Designing a Minibinder for a Peptidyl-Prolyl Isomerase

The target is a peptidyl-prolyl cis-trans isomerase from Leyella lascolaii, possibly a single domain of the full protein.

Target sequence: MNRKEVYRRQNESFMARMADGEGVRELEGGVLYKVLAEGSGSVVAGPRSIVTVHYTGTLVSGTVFDDSRVRPCPEAFRVDTLIEGLRTALCHMRSGDRWQVFVPWQKGYGRKASGDIPGCSALVFDIELINVE

The starting binder has 94 residues: EEEDRLFKYLPINIEKFKNMTPEEVLLEIRKAMYRVADDKDFIRDLKKLYLKIEGDDVIIYIPRSFIKYKNLLKSIEYIFKEIGFNAKFKVIEQ

Predicted structure:
């Protein structure tokens, strides 16, 4: 089995283990989440919503590939510009929520590498939804 | 040219910006752009914007696709001037 297939299986095994984790719930497409903190806002994000977030993104190895929290202020995105796994999670979150989100590689960047993210990577996000506009 | 016209009427409240850092101002500008833009390439490239502060200058790094939006760039220059910075633009190189 070549290194790419080993990596893909490792990432798929990671998702399977997380699915059995305490407090972990499943959304459509195999996206998983665990609530880290509950917000008091309403669930309202749609595809054209602008979300203001803080997030830390990591690979299954623990390697950080992006971290808004080391920058001077939060990030803003229009939901429809994000990878499918994040679109799914954000549309279920309330303002003030902080979730750990587990994105299967099919709902992330897929088989093709993207920057420092290898192909077939599951992605872990610690994401705080600050505001929805 | 048509997309440059879209930014001609960006609603900007200068008093709101006077208590913000340059990074917070850029964040608000990005939000405003998300609200008015429908062009897929423009929206994709919005994530790439960033800045660096060098004395009284704010160096705003823009994608090459943004060079044509003259009214947007002028509006950004005006906003930063009102909070005490000279905006200078550099194209993000790949």
């Amino acid at each position: 089995m070549n290194r790419k297939e080993v990596y893909r299986r490792q990432n798929e095994s990671f998702m399977a283990r997380m699915a059995d984790g305490e407090g972990v719930r499943e959304l459509e497409g195999g996206v998983l989440y665990k609530v880290l903190a509950e917000g008091s806002g309403s669930v309202v994000a749609g595809p054209r919503s602008i979300v203001t977030v803080h997030y830390t993104g990591t690979l299954v190895s623990g390697t950080v590939f992006d971290d808004s929290r080391v920058r001077p202020c939060p990030e803003a995105f229009r939901v429809d510009t994000l990878i499918e796994g994040l679109r799914t999670a954000l549309c279920h979150m309330r303002s003030g929520d902080r979730w750990q989100v587990f994105v299967p590689w099919q709902k992330g960047y897929g088989r093709k590498a993207s920057g420092d993210i290898p192909g077939c990577s599951a992605l872990v996000f610690d994401i705080e939804l600050i505001n929805v506009e | 040219e048509e997309e440059d016209r879209l930014f001609k009427y960006l609603p900007i409240n200068i008093e709101k910006f006077k208590n913000m850092t340059p990074e917070e101002v850029l964040l608000e500008i990005r939000k405003a752009m998300y609200r008015v833009a429908d062009d897929k390439d423009f929206i994709r490239d919005l994530k790439k914007l960033y800045l660096k502060i060098e004395g009284d200058d704010v160096i705003i790094y823009i994608p090459r696709s943004f060079i044509k939006y003259k009214n947007l760039l002028k509006s950004i220059e005006y906003i930063f001037k009102e909070i005490g910075f000279n905006a200078k633009f550099k194209v993000i190189e790949q």

The site on the target centers on the strand from Glu75 to Arg78, preceded by a loop containing Pro72, Cys73 and Pro74 and followed by Thr81 in a helix. Other strands contribute Ile50, Thr52 and Glu133, while Arg48 and Arg71 lie in loops. The binder faces this surface mainly with its third and fourth helices.

All structures and effects described here are predicted, and none rests on a binding measurement. Each candidate is built from, and compared with, the best design so far, called the baseline.

1. The E24Y/E82K variant of the binder is predicted to gain affinity. In helix 3, Glu24 only grazes target Cys73, whereas Tyr24 lies against both Cys73 and Pro74. Aromatic rings pair well with proline, and position 82 makes no lasting contact either way, so the tyrosine is the likelier cause. Binder Tyr34 also gains a hydrogen bond to the backbone of target Ala76. This candidate becomes the baseline.

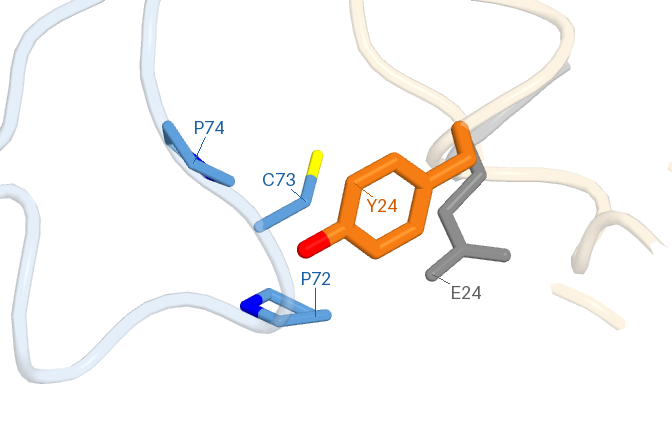
E24Y beside target Pro72, Cys73 and Pro74, with the old side chain gray, the new one orange and target residues blue. Only one of the repeated predictions is pictured each time, with dashes for its possible hydrogen bonds; the description keeps to bonds found in a majority of the models.

2. The Y24F/A37W variant is predicted to leave the binder less able to bind the target. Phe24 preserves the tyrosine's contacts, but Trp37, in the loop after helix 3, loses the backbone hydrogen bond that Ala37 makes to target Arg78. The bulky indole may fit this loop poorly. The baseline stays.

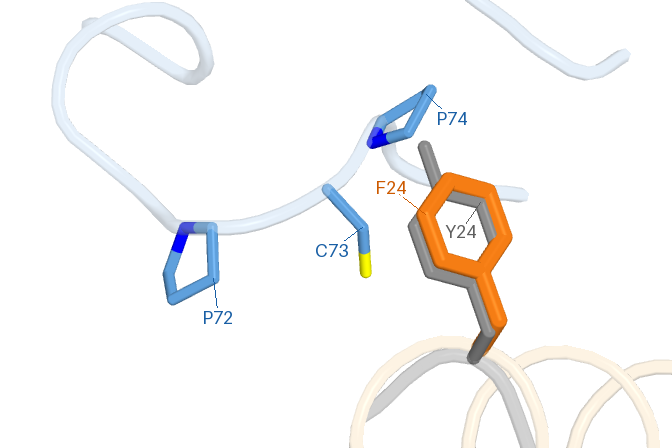
Y24F beside target Pro72, Cys73 and Pro74.

3. For the L27F/R30Y/K31Y/R35D variant, predicted binding deteriorates sharply, and no reliable complex emerges. All these positions are in helix 3. In the baseline, Leu27 covers target Cys73, Glu75 and Ala76, while Lys31 and Arg35 form salt bridges with target Glu133. The candidate removes those positive charges and adds an aspartate that could repel Glu133, although the new rings may also crowd the interface. It is discarded.

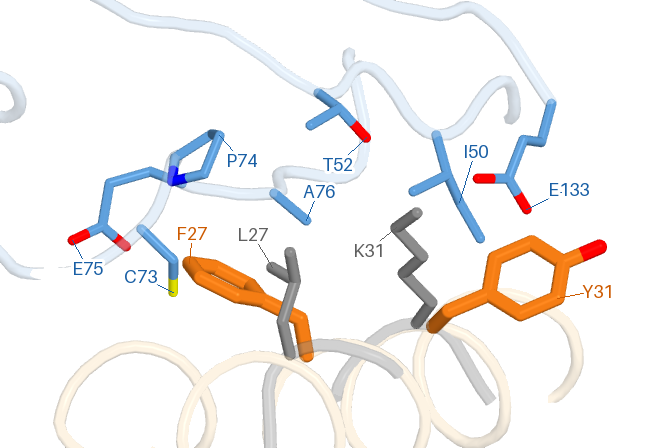
K31Y and L27F laid onto the baseline pose, near target Thr52, Cys73, Ala76 and Glu133.

4. The K31R/R35L variant is expected to lose much of its affinity. Arg31 retains the lysine's hydrogen bond to target Thr52 and salt bridge to Glu133, but no longer rests on Ile50. Leu35 still touches Ile50 but cannot pair with Glu133. Binder Tyr34 and Ala37 also lose their backbone hydrogen bonds to target Arg78, suggesting that the disturbance spreads. Neither change is kept.

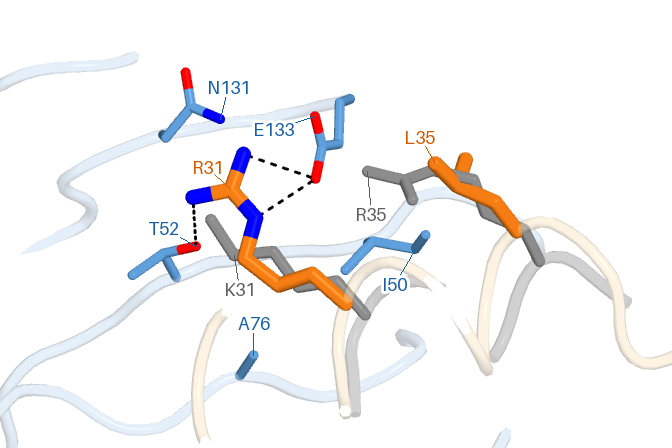
K31R and R35L near target Ile50, Thr52, Ala76 and Glu133.

5. The K31Y/R35W variant is modelled as far less able to bind, with no dependable placement on the target. Lysine and arginine offer aliphatic stems to target Ile50 and charged tips to Glu133. Aromatic rings can supply nonpolar surface but no charge, which plausibly explains the loss. The baseline stands.

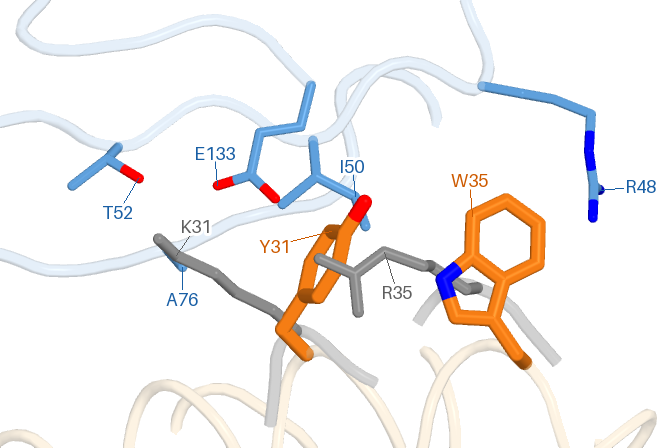
K31Y and R35W laid onto the baseline pose, near target Ile50, Thr52 and Glu133.

6. For the L27V/K47E variant, computed binding falls steeply. The shorter Val27 only skims target Cys73, Pro74 and Ala76. In helix 4, Lys47 lies against target Phe77, which Glu47 scarcely reaches. Packing thins in both helices, so the cost cannot be assigned to either change, and both are dropped.

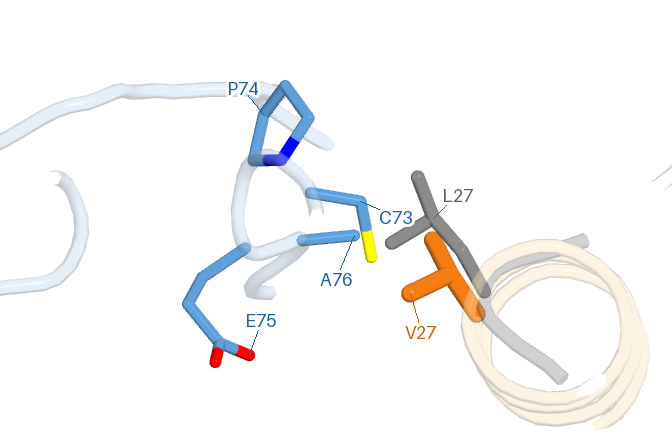
L27V beside target Cys73, Pro74, Glu75 and Ala76.

7. The L27I/Y34E variant is predicted to lose affinity heavily, and its position on the target is uncertain. Binder Tyr34 sits at the center of the site, touching target Ile50, Ala76, Phe77 and Arg78. Glutamate would put a charge among largely nonpolar groups, while isoleucine's branching may alter the fit at position 27. The baseline is retained.

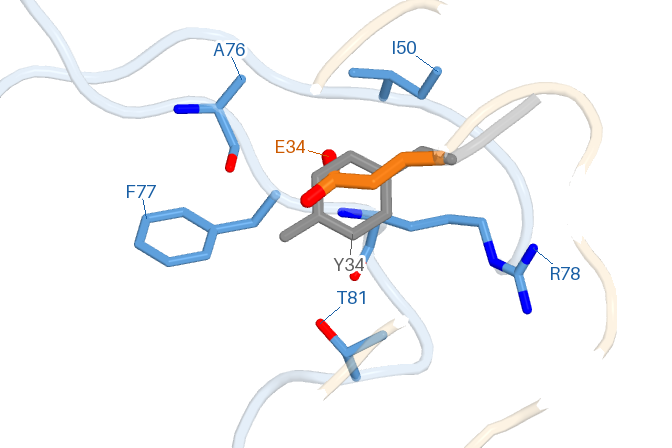
Y34E laid onto the baseline pose, among target Ile50, Ala76, Phe77 and Arg78.

8. The L27M/Y34Q/R35A/K47L variant is expected to leave the binder much less able to bind. Gln34 hydrogen-bonds to the backbone of target Ala76 and Arg78 but gives up the ring's contact with Ile50. Ala35 loses the salt bridge to target Glu133, Met27 leaves Glu75, and Leu47 still meets Phe77. The binder also shifts on the site. Hydrogen bonding apparently cannot offset the combined losses, and the candidate is set aside.

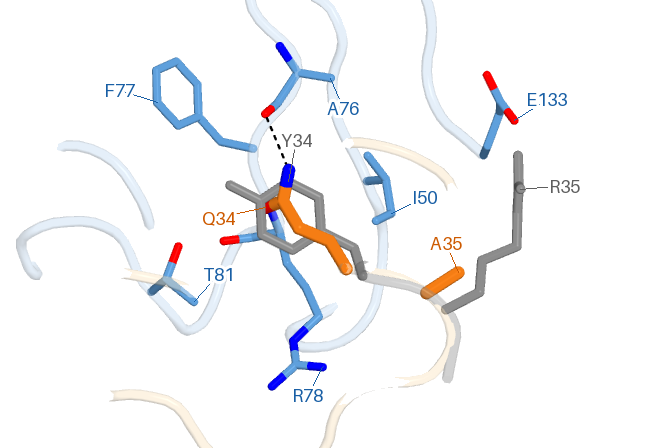
Y34Q and R35A near target Ile50, Ala76, Phe77, Arg78 and Glu133.

9. For the E23Y/R30H variant, predicted binding improves. Glu23 touches target Pro72, and Tyr23 extends that contact to Cys73, placing another ring against this loop. Arg30 only brushes target Glu75 and Ala76, and His30 makes no steady contact. The added packing may outweigh losses elsewhere, including the hydrogen bond from binder Lys31 to target Thr52. Both changes enter the baseline.

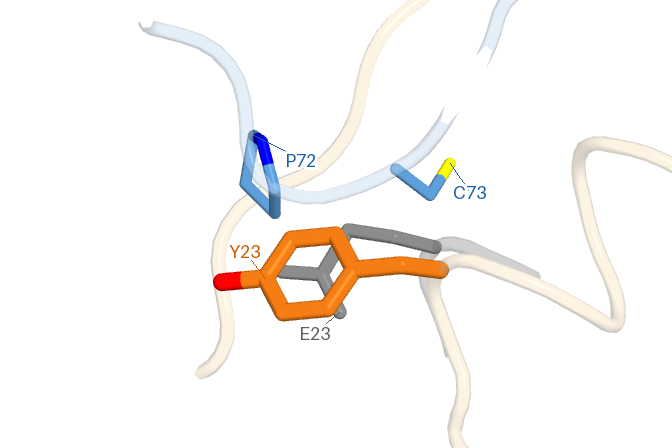
E23Y beside target Pro72 and Cys73.

10. The I43Q/K47Y variant suffers a large loss of predicted affinity. In helix 4, Gln43 keeps the isoleucine's contact with target Thr81 and adds a hydrogen bond to Arg78. Tyr47, however, hardly reaches target Phe77 and loses the lysine's hold on Thr81. The binder shifts, and its Ala37 no longer bonds to target Arg78. The new side chains may seat the helix poorly, and neither is kept.

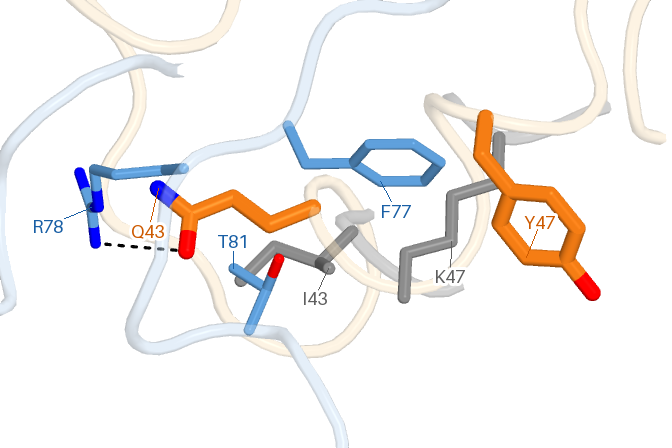
K47Y and I43Q near target Phe77, Arg78 and Thr81.

11. The L27Q/V36A variant is computed to be far less able to bind. Gln27 trades the leucine's packing against target Glu75 and Ala76 for a hydrogen bond to the backbone of Pro74. Ala36 gives up only a faint contact with target Arg78, so the loss of nonpolar packing at position 27 is the likelier cause. The baseline stays.

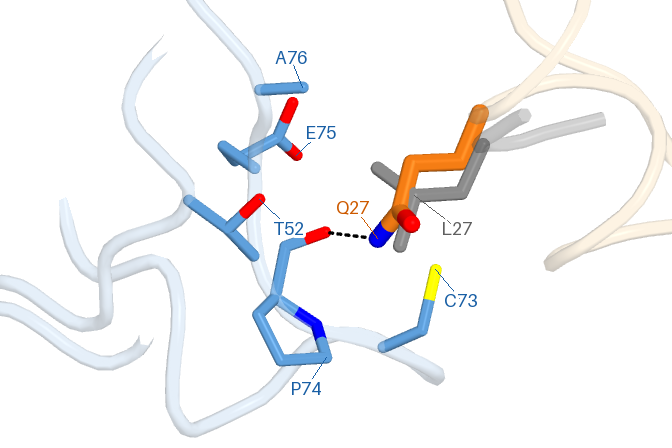
L27Q near target Cys73, Pro74, Glu75 and Ala76.

12. For the A37M/K47L variant, predicted binding persists about unchanged. Met37 preserves the backbone hydrogen bond to target Arg78 that tryptophan lost in candidate 2. Leu47 stays against target Phe77 while releasing Thr81, suggesting that packing matters more here than the lysine's charge or hydrogen bond. With no clear gain, the baseline remains.

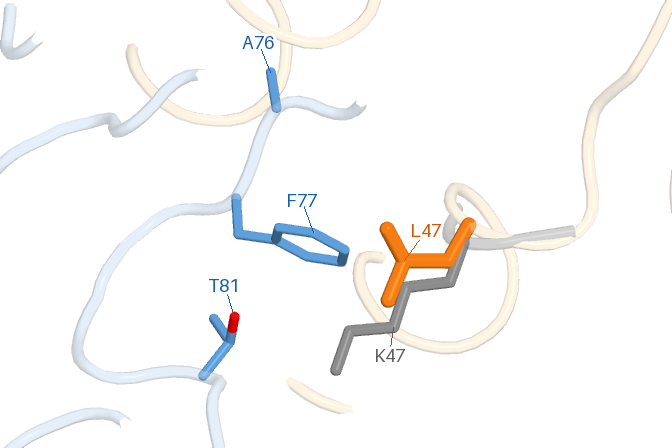
K47L near target Ala76, Phe77 and Thr81.

13. The H30K/I43L/L49M/Y50R variant is predicted to gain affinity. In the binder's first strand, Arg50 forms a salt bridge with target Glu75 where the tyrosine made no lasting contact, although it also approaches the like-charged target Arg71. Lys30 brushes Glu75, Leu43 maintains the contact with target Thr81, and position 49 stays clear of the target. Positive charge near Glu75 is a plausible benefit, but no change is isolated. All are carried forward.

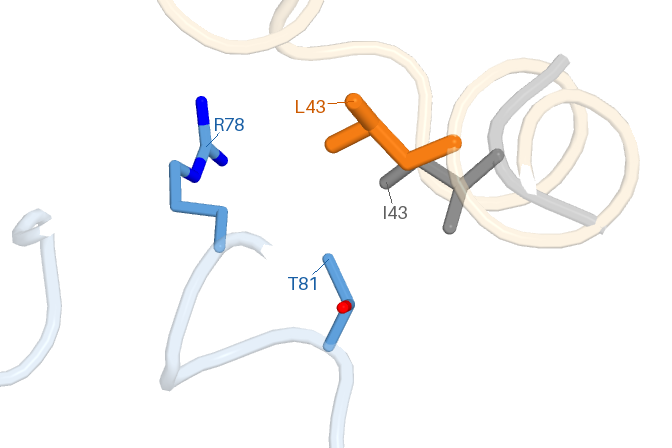
I43L beside target Arg78 and Thr81.

14. The L26Y/Y34F variant is expected to leave the binder less able to bind. Phe34 keeps the ring's packing but lacks the hydroxyl that bonds to the backbone of target Ala76. Position 26, previously out of contact, now grazes target Cys73, while binder Tyr24 loses Cys73 and Pro74. Tyr26 may be displacing its neighbor. The baseline holds.

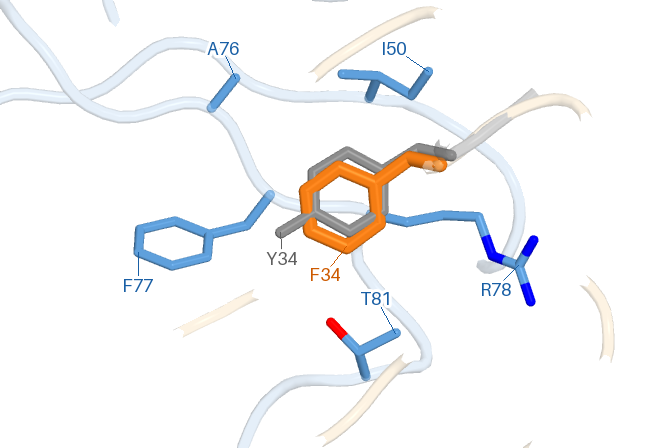
Y34F among target Ile50, Ala76, Phe77, Arg78 and Thr81.

15. For the Y23Q/Y24F/K31P/K40A variant, modelled binding deteriorates greatly, and no trustworthy arrangement is found. Pro31 removes the lysine's links to target Thr52 and Glu133 and probably distorts helix 3, since proline cannot donate a backbone hydrogen bond. Gln23 also removes a ring from target Pro72. Phe24 is conservative, and binder Lys40 has no steady contact to lose. The candidate is discarded.

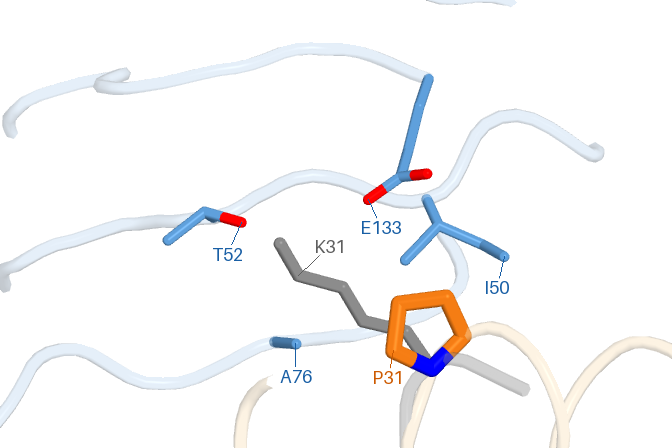
K31P near target Ile50, Thr52, Ala76 and Glu133.

16. The Y34F/D57N variant is predicted roughly to keep its affinity. Phe34 loses target Ala76 but retains Ile50, Phe77 and the backbone hydrogen bond to Arg78. Position 57, in the binder's second strand, is away from the interface. The hydroxyl therefore seems dispensable, which points to L26Y as the liability in candidate 14. The baseline is unchanged.

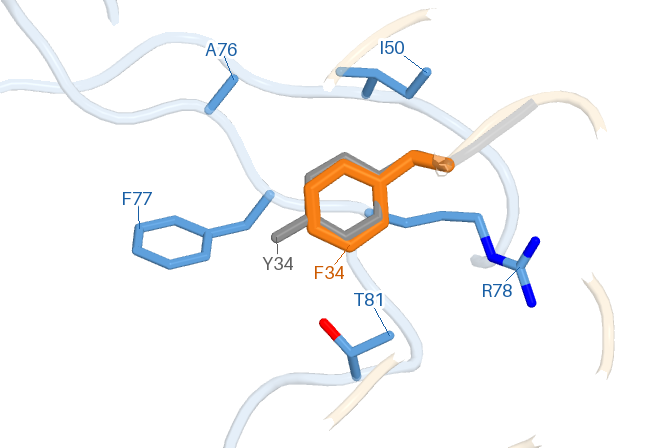
Y34F near target Ile50, Ala76, Phe77 and Arg78.

17. The L27V/L43I variant is computed to be less able to bind. Ile43 touches target Thr81 as leucine does, but Val27 again only skims the surface, giving up close packing with target Glu75 and Ala76. Valine appears too short here. The milder loss than in candidate 6 hints that K47E contributed there, although the baselines differ. Neither change is adopted.

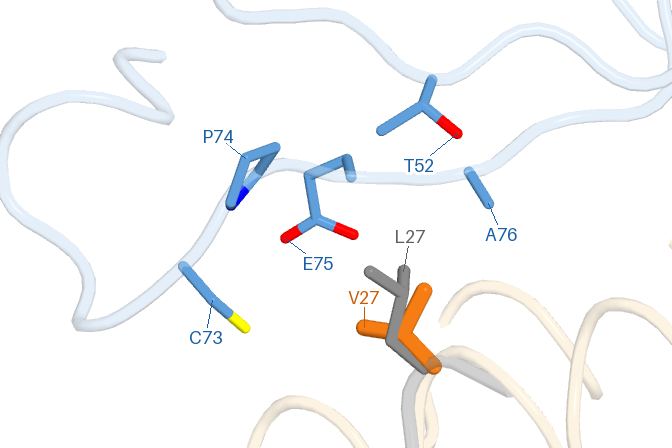
L27V near target Cys73, Pro74, Glu75 and Ala76.

18. For the Y24L/Y34D variant, predicted binding weakens severely, leaving no credible docked structure. The binder loses one ring from target Cys73 and Pro74 and another from the center of the site. As with glutamate in candidate 7, an acid at position 34 probably suits target Ile50 and Phe77 poorly. The baseline stays.

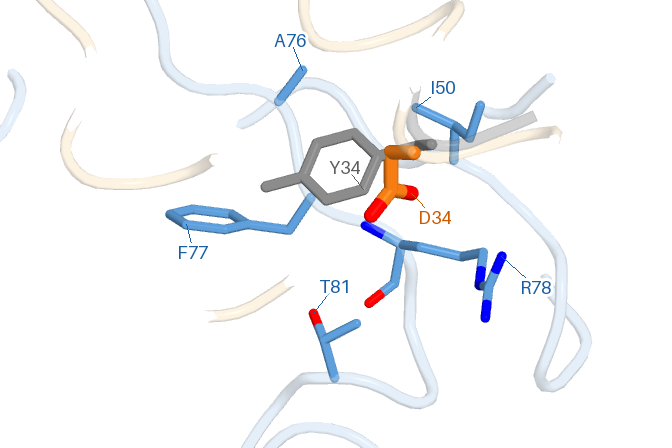
Y34D laid onto the baseline pose, among target Ile50, Ala76, Phe77 and Arg78.

19. The Y23T/L43F variant is predicted to lose affinity. Thr23 still meets target Pro72 but no longer reaches Cys73. Phe43 keeps target Thr81 and adds Arg78, so the smaller side chain at position 23 is the more evident weakness, although the phenylalanine may also carry a cost. The candidate is not kept.

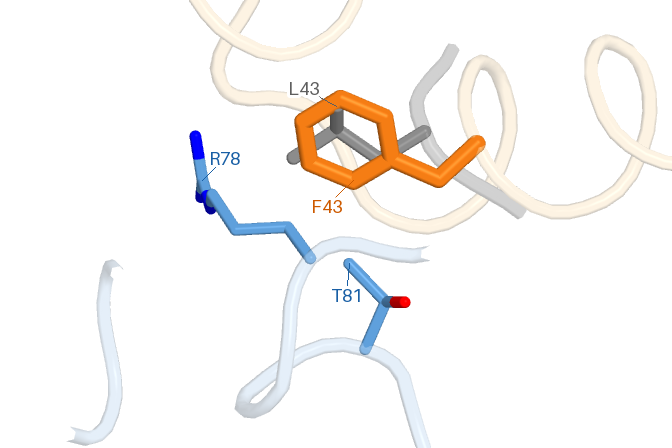
L43F beside target Arg78 and Thr81.

The best design overall is candidate 13, which differs from the start by E23Y/E24Y/R30K/I43L/L49M/Y50R/E82K. It is predicted to bind far better than the starting binder, and its interface is modelled with confidence.

Final sequence: EEEDRLFKYLPINIEKFKNMTPYYVLLEIKKAMYRVADDKDFLRDLKKMRLKIEGDDVIIYIPRSFIKYKNLLKSIEYIFKKIGFNAKFKVIEQ

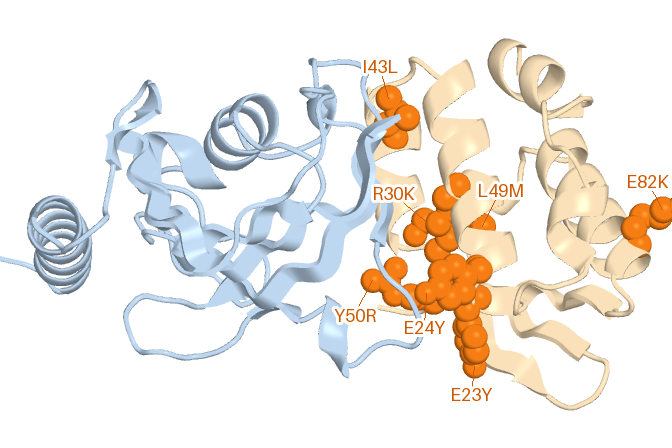
The final complex, with the target pale blue, the binder pale orange and side chains that differ from the start shown as orange spheres.

The predictions favor a binder whose third helix carries most of the interface. Tyrosines at positions 23 and 24 cover the target loop from Pro72 to Pro74, and leucine at 27 fits against target Glu75 and Ala76. Position 34 calls for an aromatic ring, with or without a hydroxyl, against target Ile50, Phe77 and Arg78. Lysine at 31 and arginine at 35 serve both target Ile50 and Glu133.

Around this core, the models favor preserving the backbone hydrogen bonds from binder positions 34 and 37 to target Arg78, with an aliphatic residue at 43 against target Thr81 and lysine or leucine at 47 against Phe77. Binder Asp38 pairs with target Arg48 and Arg78, and arginine at 50 may help by pairing with target Glu75. Judging from changes made in combination, the predictions argue against short or polar side chains at 27, nonaromatic ones at 34, loss of positive charge at 31 or 35, proline within helix 3, bulky rings at 26 or 37, and glutamate or tyrosine at 47.